# Designing a minibinder against an arachnid adenylate kinase

An exposed β-strand poses a particular chemical problem. Its backbone offers hydrogen bonds to any strand that lines up beside it, but the partner's side chains must also suit the surrounding surface, which here mixed hydrocarbon with charged groups. The target was an adenylate kinase isoenzyme 6 homolog from Arachnida, and the binder was a 75-residue miniprotein.

Target sequence: MARRGLPNILITGTPGTGKSTLASVVARRSGLDWLNVGQVAKKNDLFDGYDKKYDCAVLDEEELVDELDDKLSQPSGGNLGDYHGCDFFPKRWFDVVFVLRTDNASLYDRLRARGYTGKKLEENVQCEIFQTILDEARESNGNAKVS

Starting binder: MPDIKVIEVDEDPKDGDNLVIEDDEEKGKLKLKAEDRDDDDELIYYQLIIYDSGTWELKSSKNAEEFFNLKEEEQ

All structures were computer models, and every effect on binding was predicted from the modelled interface rather than measured.

At the start, the binder's first strand paired with the target strand running through V97 and V99, while other binder strands lay against the target helix bearing V26 and R29. Each design was made from, and compared with, the best one so far, called the parent.

## D52->Y

With D52->Y installed, the binder was predicted to be superior, and it became the parent. Position 52 lay in a binder loop, and neither aspartate nor tyrosine made steady contact with the target. Elsewhere, binder I21 began to pack against target V26. Any benefit was probably indirect, since the mutated residue's contacts did not explain it.

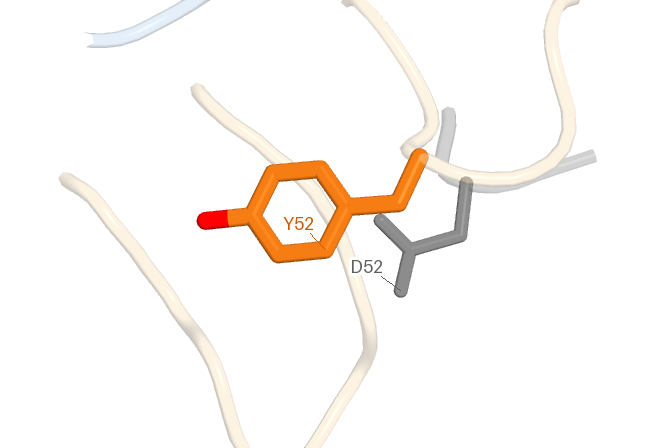
D52->Y, with no target residue near enough to draw; close-ups show the old side chain in gray, the new one in orange and target residues in blue. In every panel, a dashed line is a polar contact in that particular model; a bond that most other predictions lack is treated as absent in the text.

## V6->R

The V6->R variant was predicted to lose affinity, so the parent was retained. In the binder's first strand, V6 had nestled against target A137, R138, N141 and N143, with a backbone hydrogen bond to N143. Arginine held no steady contact. The pose shifted, and binder E8 lost its packing against target R101 and L134. A long, positive side chain was probably a poor fit for a snug site bordered by a target arginine.

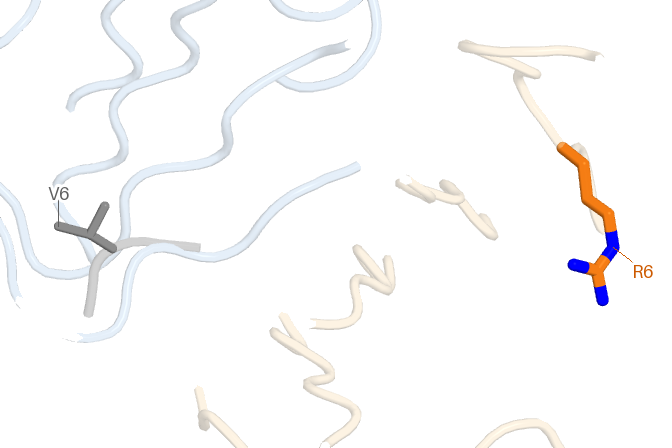
V6->R, with the old binder laid onto the new pose and no target residue within drawing range.

## I4->R

Incorporating I4->R was predicted to boost affinity, and the mutation was carried forward. In the loop before the first strand, isoleucine had touched target K91 and N141 and made a backbone hydrogen bond to N143. Arginine instead lay against target D95 and V97 and hydrogen-bonded to the backbone of A137. Its reach and polar tip may have repaid the lost contacts, which included packing between binder V6 and target N143.

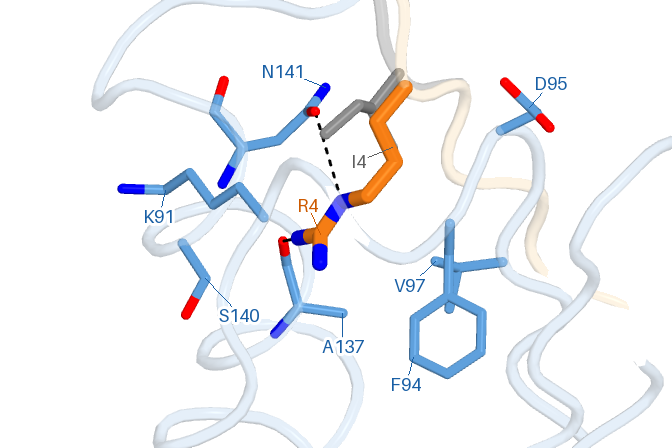
I4->R among target K91, F94, D95, V97, A137 and N141.

## D3->Y

Once D3->Y was made, the modelled interaction was undermined, and the mutation was dropped. This binder loop aspartate had only grazed target D95, and tyrosine found no steady partner. Binder R4 lost its packing on target V97, although binder D36 gained a salt bridge to target R138. The ring may have unsettled its neighbor while contributing nothing itself.

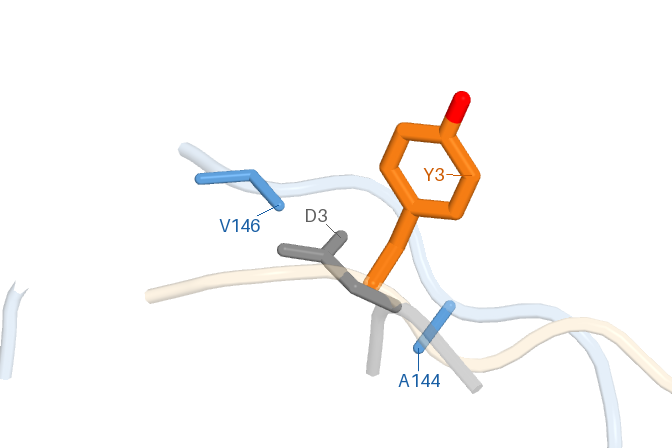
D3->Y with target A144 and V146.

## D36->H

What D36->H did to predicted binding was essentially nothing, so the parent stayed. In the binder's third strand, D36 had only brushed target R138, and histidine made no lasting contact. Binder N18 gained a hydrogen bond to the backbone of target R101, and binder I21 met target V25, without net benefit. The charge at position 36 appeared dispensable.

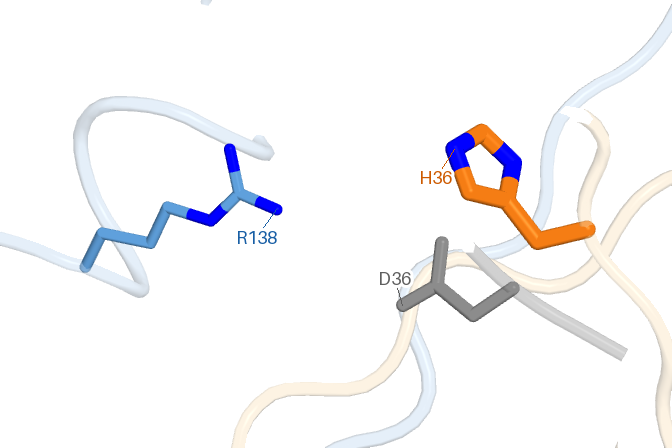
D36->H beside target R138.

## L19->Q

L19->Q in the binder greatly weakened predicted binding and was discarded. From its loop, L19 had packed against target L22 and F98, whereas glutamine scarcely reached L22. Binder L30 also lost its packing against target R29. Glutamine is similar to leucine in size, but its amide needs hydrogen-bond partners that these nonpolar side chains cannot supply, which probably accounted for the loss.

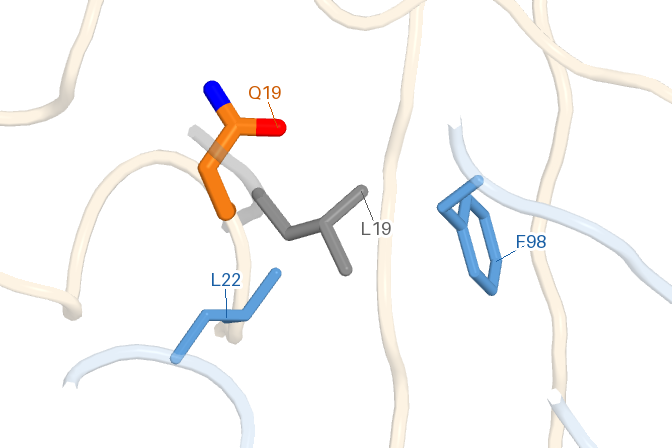
L19->Q beside target L22 and F98.

## I7->L/E8->F

With I7->L/E8->F installed, the binder was predicted to be far inferior, and the parent stood. Both positions lay in the first strand. Leucine kept isoleucine's backbone bonds to target V97 and V99 and its packing on F98, and added V96. E8 had packed against target R101 and L134 and formed salt bridges with R101 and R138, whereas phenylalanine packed only on V99.

The pose shifted, and hydrogen bonds from binder R4 to target A137 and from binder E11 to target T102 disappeared. The missing charge was a plausible cause, but this design could not separate the two mutations.

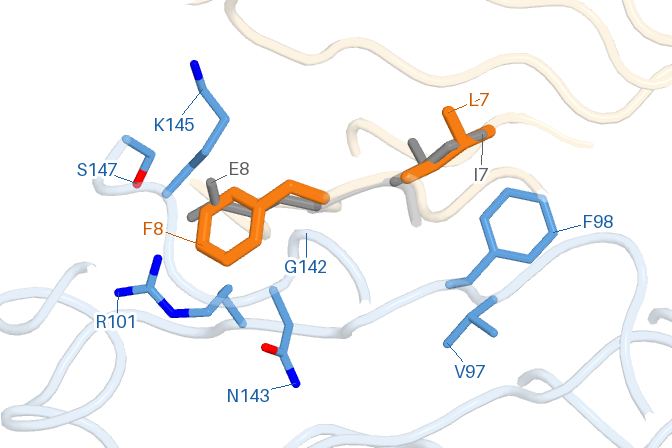
I7->L/E8->F with target V97, F98, R101, N143 and K145.

## L30->H

The L30->H variant was predicted to keep about the parent's affinity and was not adopted. In the binder's third strand, leucine had rested against target R29 and S30. Histidine kept the S30 contact and hydrogen-bonded to the backbone of R29, while binder E11 gained packing on target T102. This fairly polar stretch of helix seemed to accept a hydrogen bond in exchange for nonpolar contact.

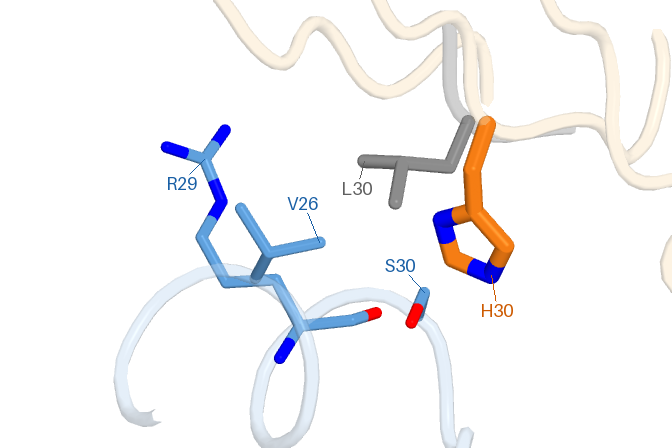
L30->H against target V26, R29 and S30.

## E22->Y/D39->L

Incorporating E22->Y/D39->L was predicted to reduce affinity sharply, and both mutations were dropped. E22, in the binder's second strand, had no steady target contact, and tyrosine only skimmed target R29. D39, in a binder loop, had formed a salt bridge with target K145, which leucine could not replace. The pair removed negative charge from a binder facing a basic surface, but the contacts neither explained so large a loss nor showed which mutation caused it.

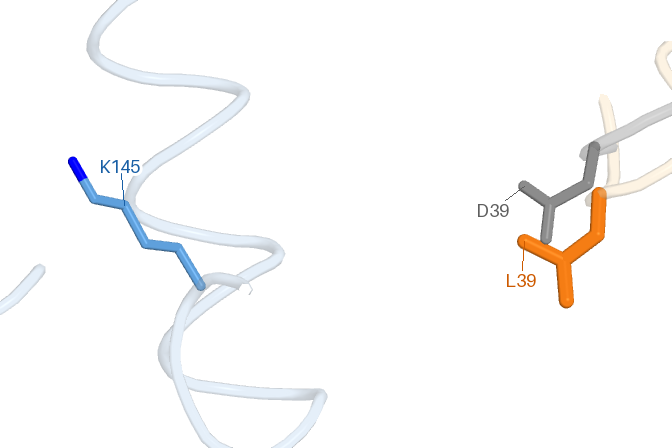
D39->L near target K145.

## K5->Y

Once K5->Y was made, the predicted interaction was weakened, so the parent kept its lysine. Both residues made the same first-strand backbone bonds to target D95 and V97. The differences lay elsewhere: binder R4 traded its contacts with target V97 and A137 for a hydrogen bond to the backbone of K91, and binder L19 lost target F98. Binder L58 gained target V96, but the bulky ring seemed to disturb more useful packing than it created.

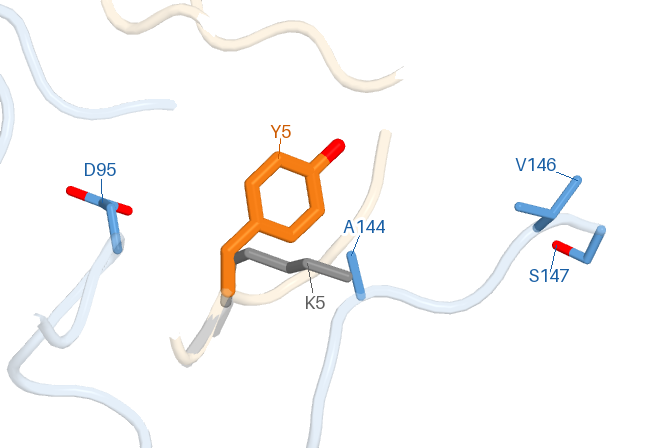
K5->Y with target D95, A144, V146 and S147.

## E8->I

What E8->I did to predicted binding was reduce it, and the mutation was set aside. Isoleucine still packed on target L134, but it lost the packing on R101 and the salt bridges to R101 and R138. Here position 8 changed alone, and the result agreed with the earlier phenylalanine design. A carboxylate between the target's arginines apparently mattered more than a hydrophobic, strand-favoring side chain.

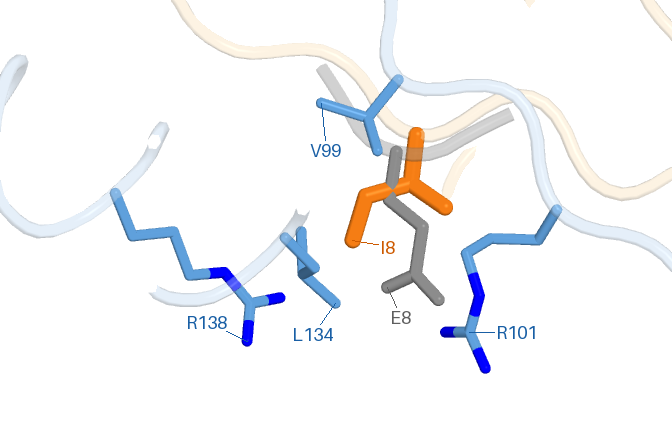
E8->I among target V99, R101, L134 and R138.

## R4->P/D39->E

R4->P/D39->E in the binder strengthened predicted binding, and this design became the parent. Proline gave up arginine's contacts with target V97 and A137, kept D95, and packed against K91, F94 and N141, with a backbone hydrogen bond to N143. Binder D3 now formed a salt bridge with target K91, and binder V6 gained a backbone bond to target N143. E39 lost the salt bridge that D39 had made with target K145, so that pairing was not essential.

Proline restricts the backbone and may have held the loop in a favorable shape, although the gain could be credited only to the pair.

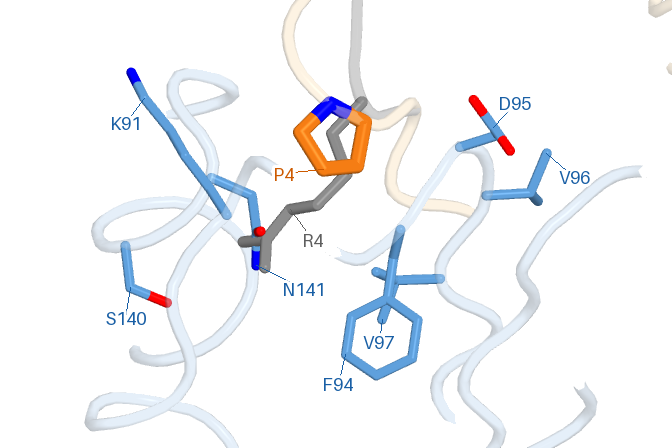
R4->P among target K91, F94, D95, V97 and N141.

## K29->S

With K29->S installed, the binder was predicted to be superior, and it took over as parent. Neither residue at this third-strand position touched the target steadily. Elsewhere, binder D23 formed a salt bridge with target R29, and binder E11 packed on target T102. Removing a positive charge may have eased the approach to a basic surface, though no direct contact established this.

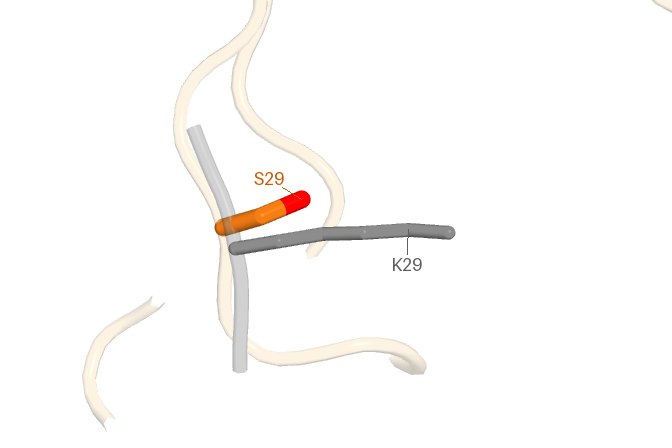
K29->S, with no target residue close enough to appear.

## P4->T

The P4->T variant was predicted to lose affinity, so proline stayed. Threonine still packed on target F94 and N141 and hydrogen-bonded to the backbones of K91 and F94, but it lost the packing on K91 and D95 and the bond to N143. Binder D3 also lost target N141 and K91, salt bridge included. This single mutation supported the idea that proline both fitted the site and positioned its neighbor.

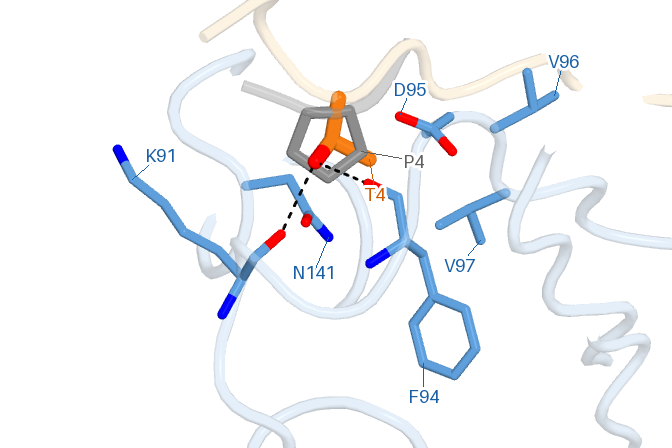
P4->T among target K91, F94, D95, V96 and N141.

## V6->A

Incorporating V6->A was predicted to reduce affinity severely, and valine was retained. Alanine kept target A137 and R138 but lost V97, N141 and N143. The damage spread: binder P4 lost its bond to target N143, binder D3 lost target K91, and binder D12 came near the like-charged target D103. With both arginine and alanine faring worse, the site appeared to need a compact, branched side chain large enough to fill it.

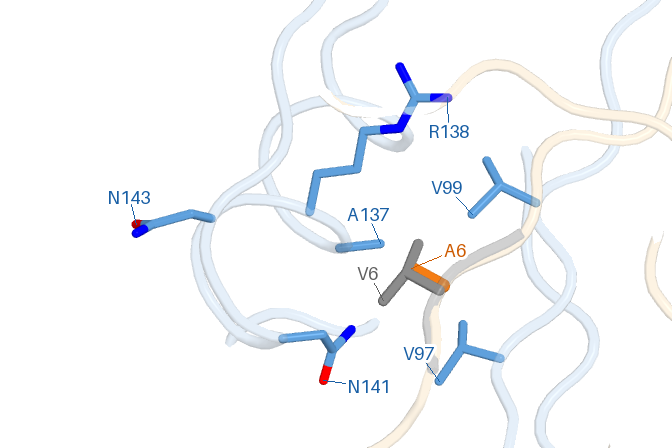
V6->A among target V97, A137, R138, N141 and N143.

## E11->Q/G28->N

Once E11->Q/G28->N was made, the modelled interaction was roughly preserved, and the parent stayed. In the loop after the first strand, E11 had formed a salt bridge with target R110 but sat near the negative D103. Glutamine kept the backbone bond to target R101 and the packing on T102, and hydrogen-bonded to T102, R110 and the backbone of T17. Those bonds and the relief from repulsion may have offset the lost salt bridge. Position 28, in the binder's third strand, had no steady target contact before or after.

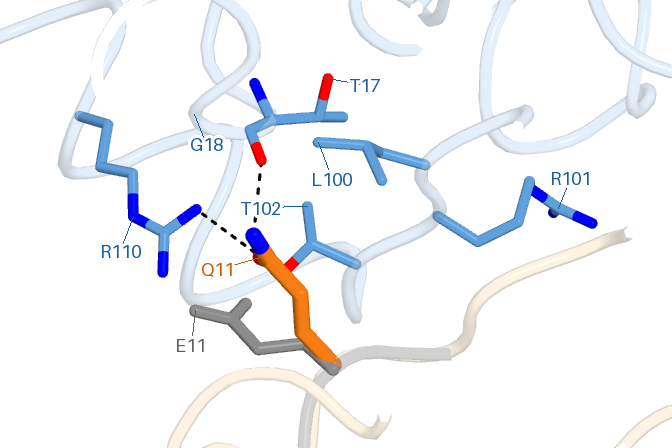
E11->Q among target T17, R101, T102 and R110.

## V9->Y

What V9->Y did to predicted binding was lower it, and it was not kept. Tyrosine preserved the first strand's backbone bonds to target V99 and R101 and its packing on L100, but exchanged F98 for L22. Binder E11 no longer sat close to target D103, yet this did not compensate. Valine probably fitted the space beside F98 better than the larger ring did.

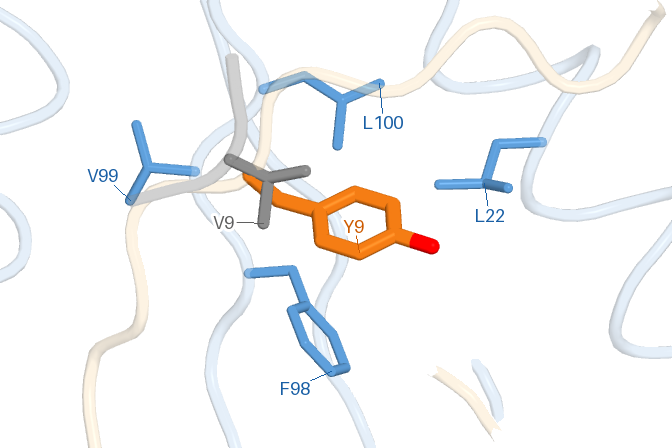
V9->Y among target L22, F98, V99 and L100.

## The overall best design

The best design carried I4->P/K29->S/D39->E/D52->Y. It was predicted to bind far better than the starting binder, with a confidently modelled interface.

Final binder: MPDPKVIEVDEDPKDGDNLVIEDDEEKGSLKLKAEDRDEDDELIYYQLIIYYSGTWELKSSKNAEEFFNLKEEEQ

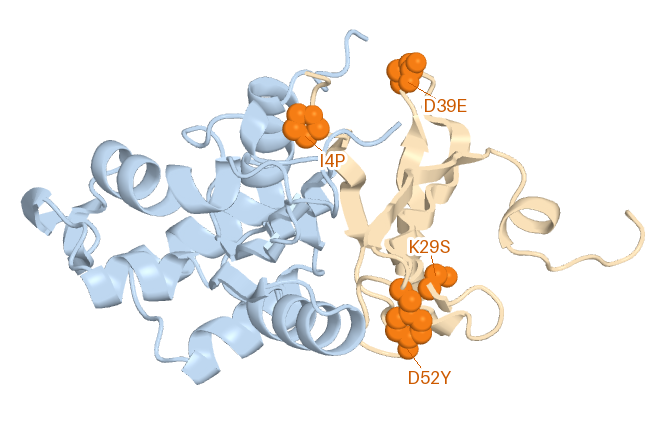
The final complex, with the target in pale blue, the binder in pale orange and side chains that differ from the start as orange spheres.

## What this target wants from a binder

The predictions favored a strand, binder residues 5 to 9, paired with the target backbone from D95 to R101. They preferred valine at binder position 6, against target A137, R138 and N141, and an acidic residue at position 8, between target R101 and R138. Ahead of the strand, they favored proline at position 4, with binder D3 paired to target K91.

Around target F98, the models favored aliphatic side chains, notably binder V9 and L19. Binder I7, L32 and L48 also packed there, though none was tested alone. Positions 11, 30 and 36 tolerated the polar replacements tried, while S29 and Y52 appeared to help indirectly.

The predictions argued against tyrosine at binder positions 3, 5 and 9, a long charged or undersized residue at 6, a hydrophobic residue at 8 and a polar one at 19. Intact strand pairing was not enough when the side chains fitted poorly.